# Fitting an antibody to D-ribose pyranase

An arginine on a strand of D-ribose pyranase from Pseudomonas fluorescens offers a binder both a charged tip and a long stem to lean against. What does the surface around it ask of an antibody Fv? Every structure and outcome here is computed, not measured.

Target: MKKTPLLNVALSRLIASLGHGDVVVIGDAGLPVPPGVELIDLALTHGVPDFVSTLKVVLSEMQVESHALAKEIFDKQPTALSTLDELNDEGSLGRRDLLSHEQFKVLSRQARAIVRTGECQPYCNIVLVAGVTF

Starting Fv: VH: QVQLVQSGAEVKKPGASVKVSCKASGYTFGFYYINWVRQAPGQGLEWMGDIDPYSGKTQYDKKFQGRVTMTRDTSISTAYMELSRLRSDDTAVYYCARFLWIDVPDEDGQVWGQGTTVTVSS VL: DIQMTQSPSFLSASVGDRVTITCRASQGISNKLAWYQQKPEKAPKRLIYAASDLESGVPSRFSGSGSGTEFTLTISSLQPEDFATYYCQQHWGGLLTFGQGTKLEIK

Structure prediction before any mutation:
């Protein structure tokens, strides 16, 4: 058993294989997955795993230089938003871009992988852009 | 209509400070970083830094670290750039601009202010 | 720090000419390169992002290519409105750097 928070084999392989600038999306249970993009489907049931817990586990292993959220998250105010702001203030999410839903879909087509959670609150989707460790 | 409107031209002495304002309209101010770029007469573009109006977080190019301060007032949708200990080679046009970092089509295009001329002379 | 070097610094050409401007990065920057056009007394305008993607409303005579350290802006048939200064700009690693510019003048 690994000592780190990240136990999932598919996520471990993904993160170890990321190059600088690669895109990973973590999203809610309803997030569409474009053709040709790898899906890492963690969704077990409603709310499990939740978006925030999944994000924190990924961030424990992944260096992130920037992230993107849909603008609509600020209208819907899911409970995850306060945690996203805390992570942003700590610097673990790098630079933030706020995108329209259509712009977000453009990035998701370029994703190395999409990680689907069981999250049910709206607009709990994040694009992560891999940074460098050196 | 999305706009960035900057404060007027300034004439300063060496050693003084200047504070340029950039008022945003036509969009939600906190949703986009404001970048500051300057251009000395006959010279190229030089990025100075940016600010996230939502959090107030800043990044500065190392050339300006220690002399530049970028701030904002969210109540009036205005960003500010202050440059201290001015020298004659700080004479330039100073632009504010709204950039996206991630490579996607910008729905409104990039938005630039009209520029503010700062002249530093004895 | 990443240096961006453009060539040529100055170019004289006629309407209808094909023009090529190059930009070299001091290290690999993937496709994190944009091209800007600036006319006198005006703010810059982004033409191309991600090395080759055209901004909305930019004429198709503009094209970009390259990755890594070498990048090219091409104007396939110059129009009178294309005489301007052109800048490349990188955004690799969280900072922005512009090239020194290429002034394109009418012959």
């Amino acid at each position: 058993m690994k000592k780190t928070p990240l136990l999932n084999v598919a996520l471990s392989r993904l993160i170890a294989s990321l190059g600088h600038g690669d895109v990973v999306v973590i999203g809610d249970a309803g997030l569409p997955v474009p053709p040709g993009v790898e899906l890492i489907d963690l969704a077990l049931t409603h709310g499990v795993p939740d978006f925030v817990s999944t994000l924190k586990v990924v961030l424990s292993e992944m260096q992130v230089e920037s992230h993107a959220l849909a603008k609509e998250i600020f209208d819907k105010q899911p409970t995850a938003l306060s945690t996203l702001d805390e992570l942003n203030d700590e610097g673990s999410l790098g630079r933030r871009d706020l995108l329209s839903h259509e712009q977000f879909k453009v990035l998701s087509r370029q994703a190395r992988a999409i990680v689907r959670t069981g999250e049910c609150q709206p607009y709990c989707n994040i694009v992560l852009v891999a940074g460098v460790t050196f | 209509q999305v706009q960035l409107v900057q404060s007027g031209a300034e004439v300063k002495k060496p050693g003084a400070s200047v504070k340029v304002s950039c008022k945003a309209s036509g969009y939600t101010f906190g949703f986009y970083y404001i970048n500051w770029v300057r251009q000395a007469p006959g010279q190229g573009l030089e990025w100075m830094g940016d600010i996230d109006p939502y959090s107030g977080k800043t990044q500065y190019d190392k050339k300006f670290q220690g002399r530049v301060t970028m701030t904002r007032d969210t109540s009036i949708s205005t960003a500010y750039m202050e440059l201290s200990r001015l020298r004659s080679d700080d004479t330039a046009v100073y632009y504010c601009a709204r950039f996206l970092w991630i490579d996607v089509p910008d729905e409104d295009g990039q938005v630039w202010g009209q520029g503010t001329t700062v002249t530093v002379s004895s | 720090d990443i240096q961006m070097t453009q060539s040529p610094s100055f170019l004289s050409a006629s309407v209808g000419d094909r023009v090529t401007i190059t930009c070299r990065a001091s290290q690999g920057i993937s496709n994190k390169l944009a091209w800007y056009q600036q006319k006198p007394e005006k703010a810059p305008k982004r033409l191309i992002y991600a090395a080759s993607d055209l901004e909305s409303g930019v004429p198709s005579r503009f094209s970009g290519s390259g990755s890594g350290t070498e990048f090219t802006l091409t104007i396939s048939s110059l129009q009178p409105e294309d005489f301007a200064t052109y800048y490349c700009q990188q955004h690799w690693g969280g900072l922005l750097t512009f090239g020194q510019g290429t002034k394109l003048e009418i012959k």

Numbering runs sequentially along each chain. Antibody residues carry VH or VL; all others belong to the target. Each round mutates the template, the best design so far.

## Round 1

VH W101 lies against that arginine, target R95, and its backbone hydrogen-bonds to D97. VH V104 touches Q103 and L107, and VL W92 touches H20. Is VH W101Q/V104N with VL W92Q predicted to improve on the start?

No, it is a large step backward, and no reliable pose emerges. Losing so much nonpolar surface is a plausible cause, though we cannot single out one mutation.

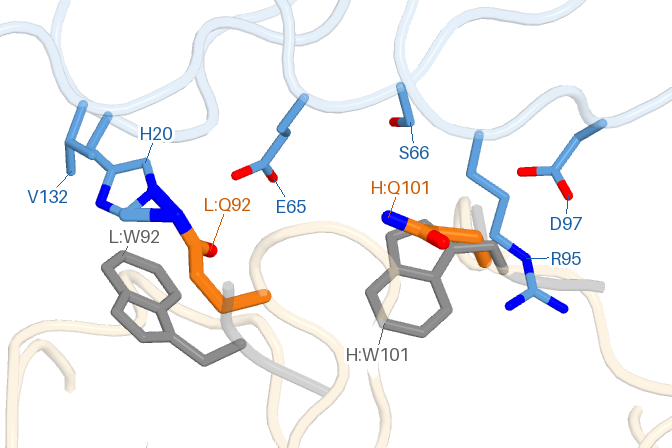
VH W101Q and VL W92Q near H20, R95 and D97, with old side chains gray, new ones orange and target residues blue. These views use one predicted model apiece and draw its polar contacts as dashes; a bond that most other predictions lack is treated as absent in the text.

## Round 2

VH F31 rests against K71, F74 and L98, VH L100 against D97 and L99, and VH W101 against R95. Is VH F31Y/L100N/W101N deleterious to predicted binding?

No, it is neutral, and the template stays. VH Y31 keeps K71 and F74 and hydrogen-bonds to D75, VH N100 bonds to the L98 backbone, and VH N101 only grazes the target. New polar contacts may offset lost packing.

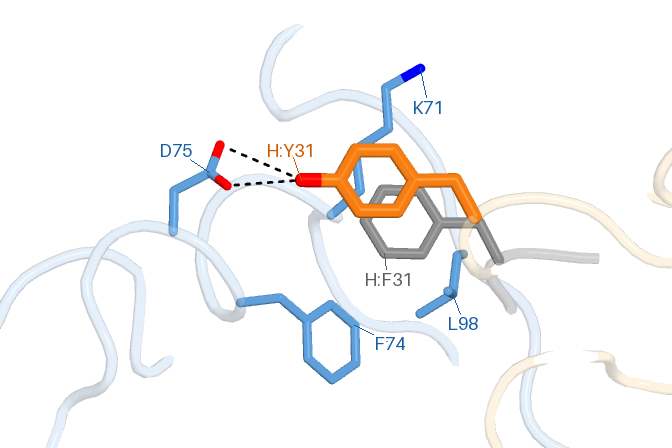
VH F31Y beside target K71, F74, D75 and L98.

## Round 3

VH F31 again starts against K71, F74 and L98, while VL S52 has no lasting contact. What should VH F31D with VL S52K do to target engagement?

Predicted engagement weakens. VH D31 still meets K71 and L98 but loses F74, and VL K52 finds no stable partner. A negative charge near K71 looks attractive, yet it probably cannot replace a ring against F74.

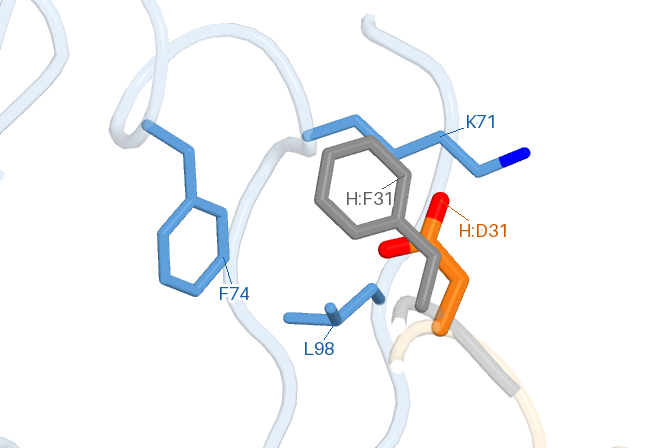
VH F31D beside target K71, F74 and L98.

## Round 4

VL G94 makes no consistent contact. Would you expect VL G94N to improve on the template?

The prediction is roughly equal, so glycine stays. VL N94 brushes E65 and the VL G93 backbone gains a hydrogen bond to H20, apparently too little to matter.

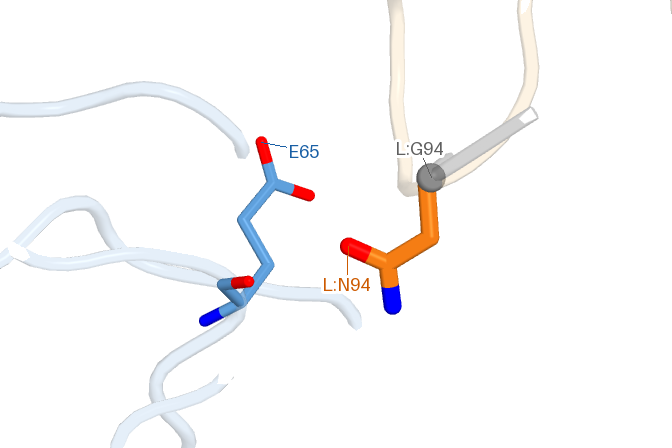
VL G94N beside target E65.

## Round 5

VH Q110, VL G94 and VL L95 all lack steady target partners. Does VH Q110N with VL G94N/L95G harm modelled binding?

No, it is neutral and is not kept. Both new VL residues skim R95, and VH N110 stays clear. R95 gains a hydrogen bond with VH Q59 but loses its salt bridge to VH D50 and its packing with VH Y33, perhaps an even trade.

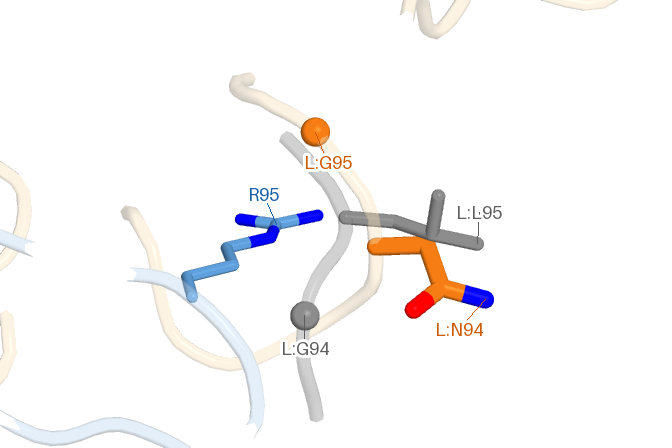
VL G94N/L95G beside target R95.

## Round 6

VH F31 covers K71, F74 and L98, and VL W92 meets H20. What follows for engagement from VH F31D with VL W92F?

Predicted engagement is far weaker, with no dependable pose to inspect. Since round 3 shares VH F31D, suspicion falls on the aspartate, although neither round isolates it.

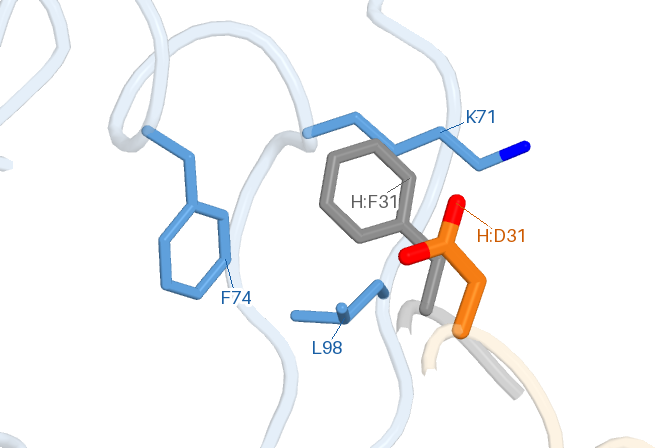
VH F31D with target K71, F74 and L98.

## Round 7

VH W101 contacts R95 and D97, VL K32 has no regular partner, and VL G93 grazes H20 and E65. Is VH W101R with VL K32R/G93N a predicted improvement?

Yes, and it becomes the template. VL R32 hydrogen-bonds to the G21 backbone, VL N93 brushes E65, and VH D108 gains a salt bridge to K71. VH R101 sits near the similarly charged R95, which should repel it, so the gain may arise elsewhere.

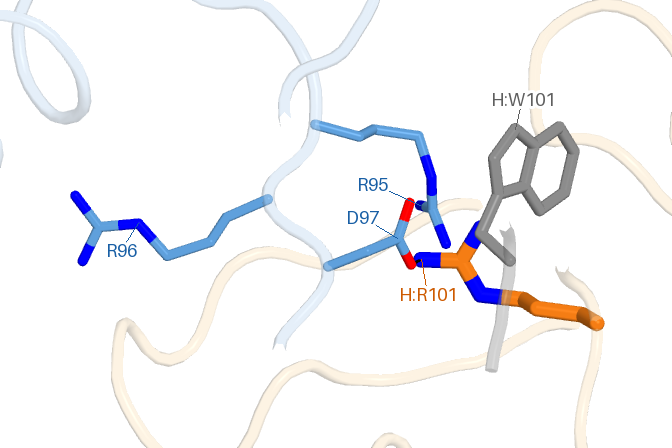
VH W101R near target R95, R96 and D97, with the old binder overlaid on the new pose.

## Round 8

In this template, VH K57 hydrogen-bonds to N88, VH I102 leans on D97, and VH D108 pairs with K71. Is VH K57H/I102K/D108S deleterious to predicted binding?

Yes, severely, and the antibody can no longer be placed with confidence. Lysine may be unwelcome among the nonpolar residues near D97, but the other mutations could also contribute.

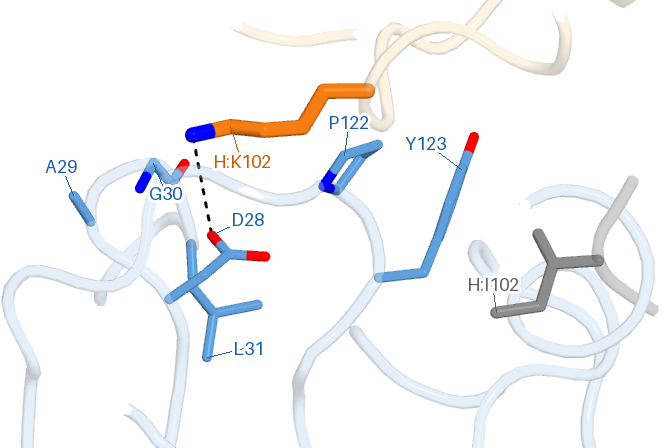
VH I102K with target D28, L31, P122 and Y123, with the old binder overlaid on the new pose.

## Round 9

VH R101 faces the positive R95, while VH P105 touches V106 and hydrogen-bonds through its backbone to Q103. What do you predict for VH R101D/P105L?

Engagement is probably weaker. VH D101 forms a salt bridge with R95 but also approaches the negative D97. VH L105 loses V106, and VH V104 leaves Q103 and L107. Those costs may outweigh the new charge pair.

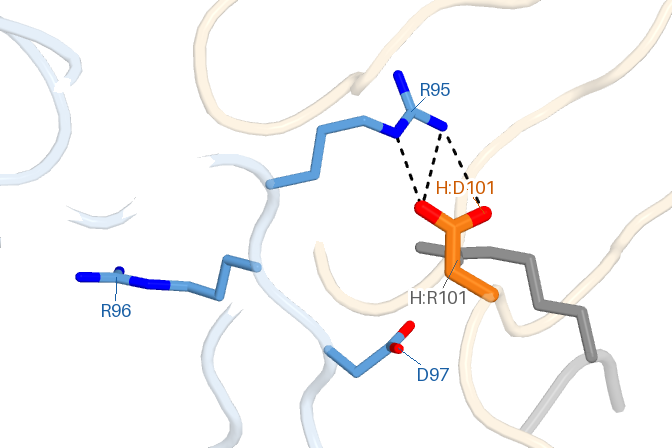
VH R101D beside target R95, R96 and D97.

## Round 10

VH V104 sits against Q103 and L107. Is VH V104L, just one carbon larger, predicted to be an improvement?

No, it is a step backward. Leucine keeps L107 but trades Q103 for L99, while the bonds from VH D108 to K71 and from VL R32 to G21 disappear. The extra bulk seems to shift the wider interface.

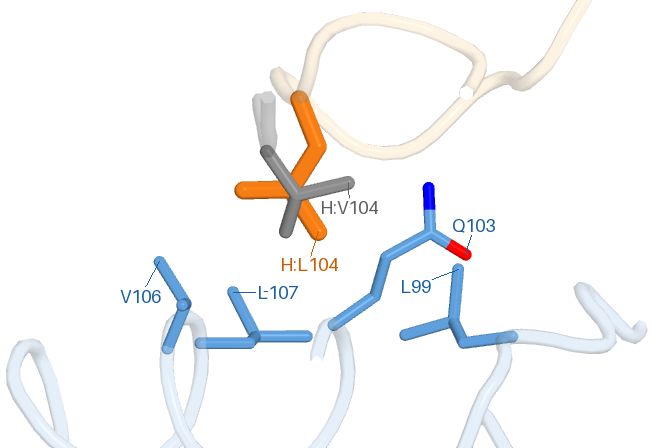
VH V104L among target L99, Q103, V106 and L107.

## Round 11

VL W92 rests on H20, and VL G94 now just reaches R95. Is VL W92F/G94N harmful to modelled binding?

No, it is advantageous and becomes the template. VL F92 touches H20 and G21, while VL N94 hydrogen-bonds to the E65 backbone and lies along R95. The smaller ring may let the loop settle closer. Both mutations have appeared before without a gain, so context appears to matter.

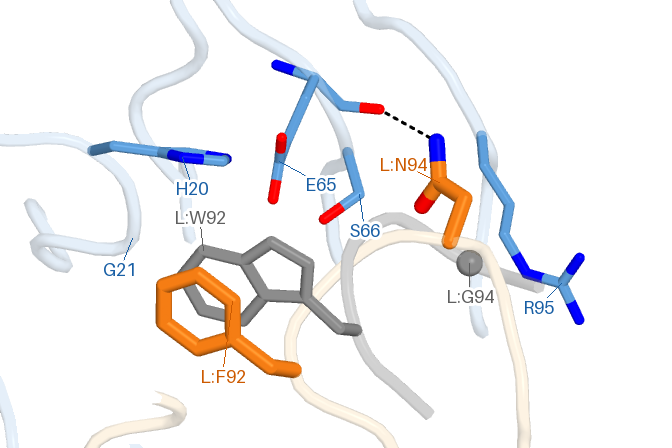
VL W92F/G94N near target H20, G21, E65 and R95.

## Round 12

VH I102 now contacts D97, L99 and L107. What consequence should VH I102M have for engagement?

Essentially no change is predicted, so isoleucine stays. The flexible methionine gives up L99 and reaches H67, A68 and V129, but hydrogen bonds from VH Y33 and VH K57 vanish, possibly cancelling the benefit.

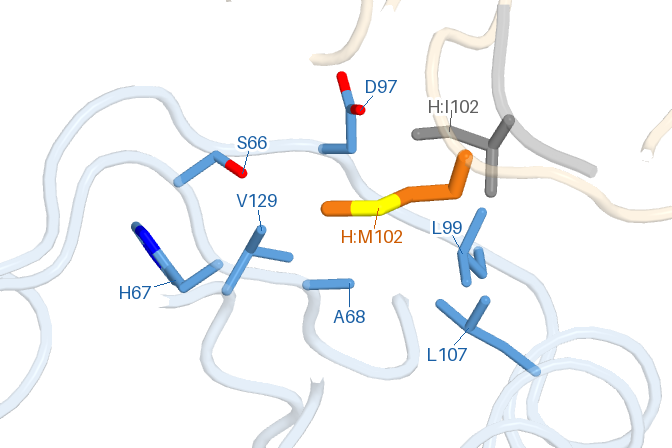
VH I102M among target H67, A68, D97, L99, L107 and V129.

## Round 13

VH I102 still touches D97, L99 and L107, while VH Q110 and VL L95 make no persistent contact. Is VH I102M/Q110N with VL L95S predicted to improve on the template?

Yes, and all three mutations carry forward. VH M102 keeps those partners and adds A68; VH N110 and VL S95 gain none. Since methionine alone is neutral, one or both companions may help by shaping the loops, though the contacts do not show how.

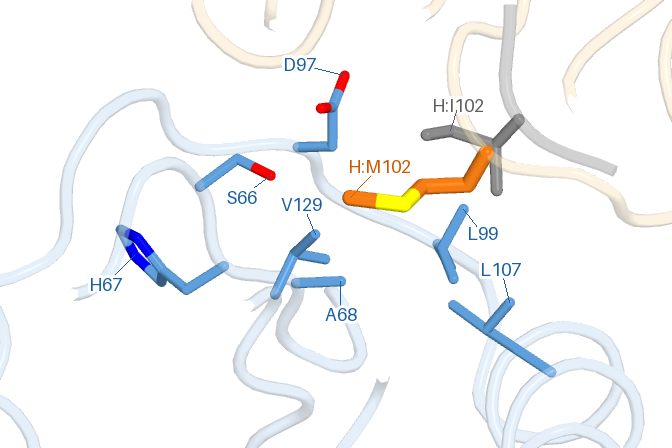
VH I102M with target A68, D97, L99 and L107.

## Round 14

VH F99 has no sustained contact with the target. Is VH F99L deleterious to predicted binding?

No, it is slightly advantageous and is kept. The leucine has no steady partner either, so contacts leave this small gain unexplained.

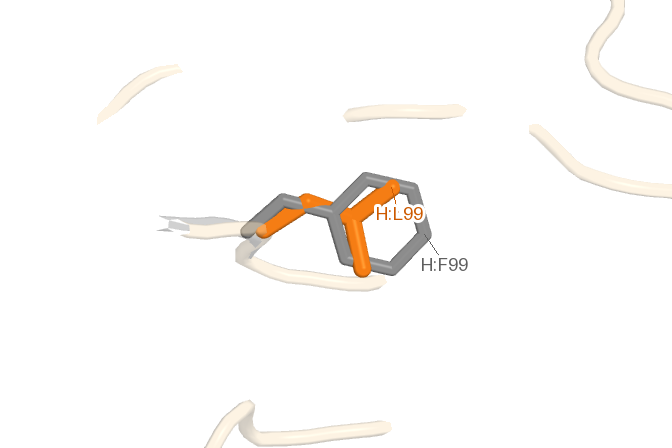
VH F99L, with no target residue close enough to draw.

## What does this target want?

The best design carries VH F99L/W101R/I102M/Q110N and VL K32R/W92F/G93N/G94N/L95S, and is predicted to bind far better than the start.

Final Fv: VH: QVQLVQSGAEVKKPGASVKVSCKASGYTFGFYYINWVRQAPGQGLEWMGDIDPYSGKTQYDKKFQGRVTMTRDTSISTAYMELSRLRSDDTAVYYCARLLRMDVPDEDGNVWGQGTTVTVSS VL: DIQMTQSPSFLSASVGDRVTITCRASQGISNRLAWYQQKPEKAPKRLIYAASDLESGVPSRFSGSGSGTEFTLTISSLQPEDFATYYCQQHFNNSLTFGQGTKLEIK

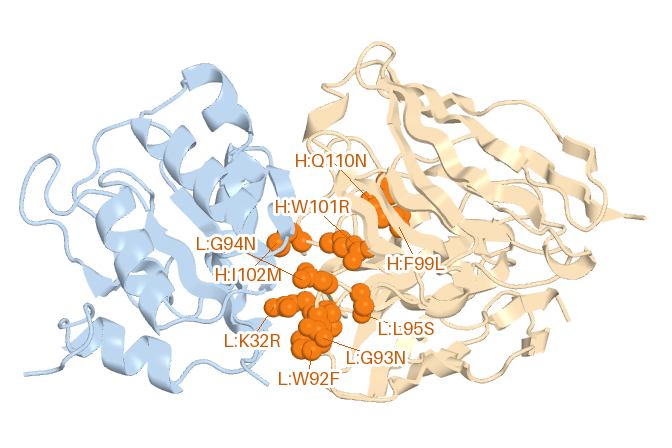
The final complex, with the target pale blue, the antibody pale orange and the mutated side chains as orange spheres.

The predictions favor a nonpolar center in the third VH binding loop: methionine or isoleucine at VH 102 and a compact valine at VH 104 against target L99 and L107, with VH P105 beside Q103 and V106. They also favor an aromatic ring at VH 31 against K71 and F74.

Target R95 is held by the ring of VH Y33, the charge of VH D50 and the side chain of VL N94, and it tolerates arginine at VH 101. Near H20 and G21, the favored combination is phenylalanine at VL 92 with hydrogen-bonding side chains at VL 32 and VL 93.

The predictions argue against enlarging VH 104 to leucine. Less certainly, since these changes come in groups, they disfavor asparagine there, aspartate at VH 31, lysine at VH 102, and gaining a salt bridge at the price of the loop's packing.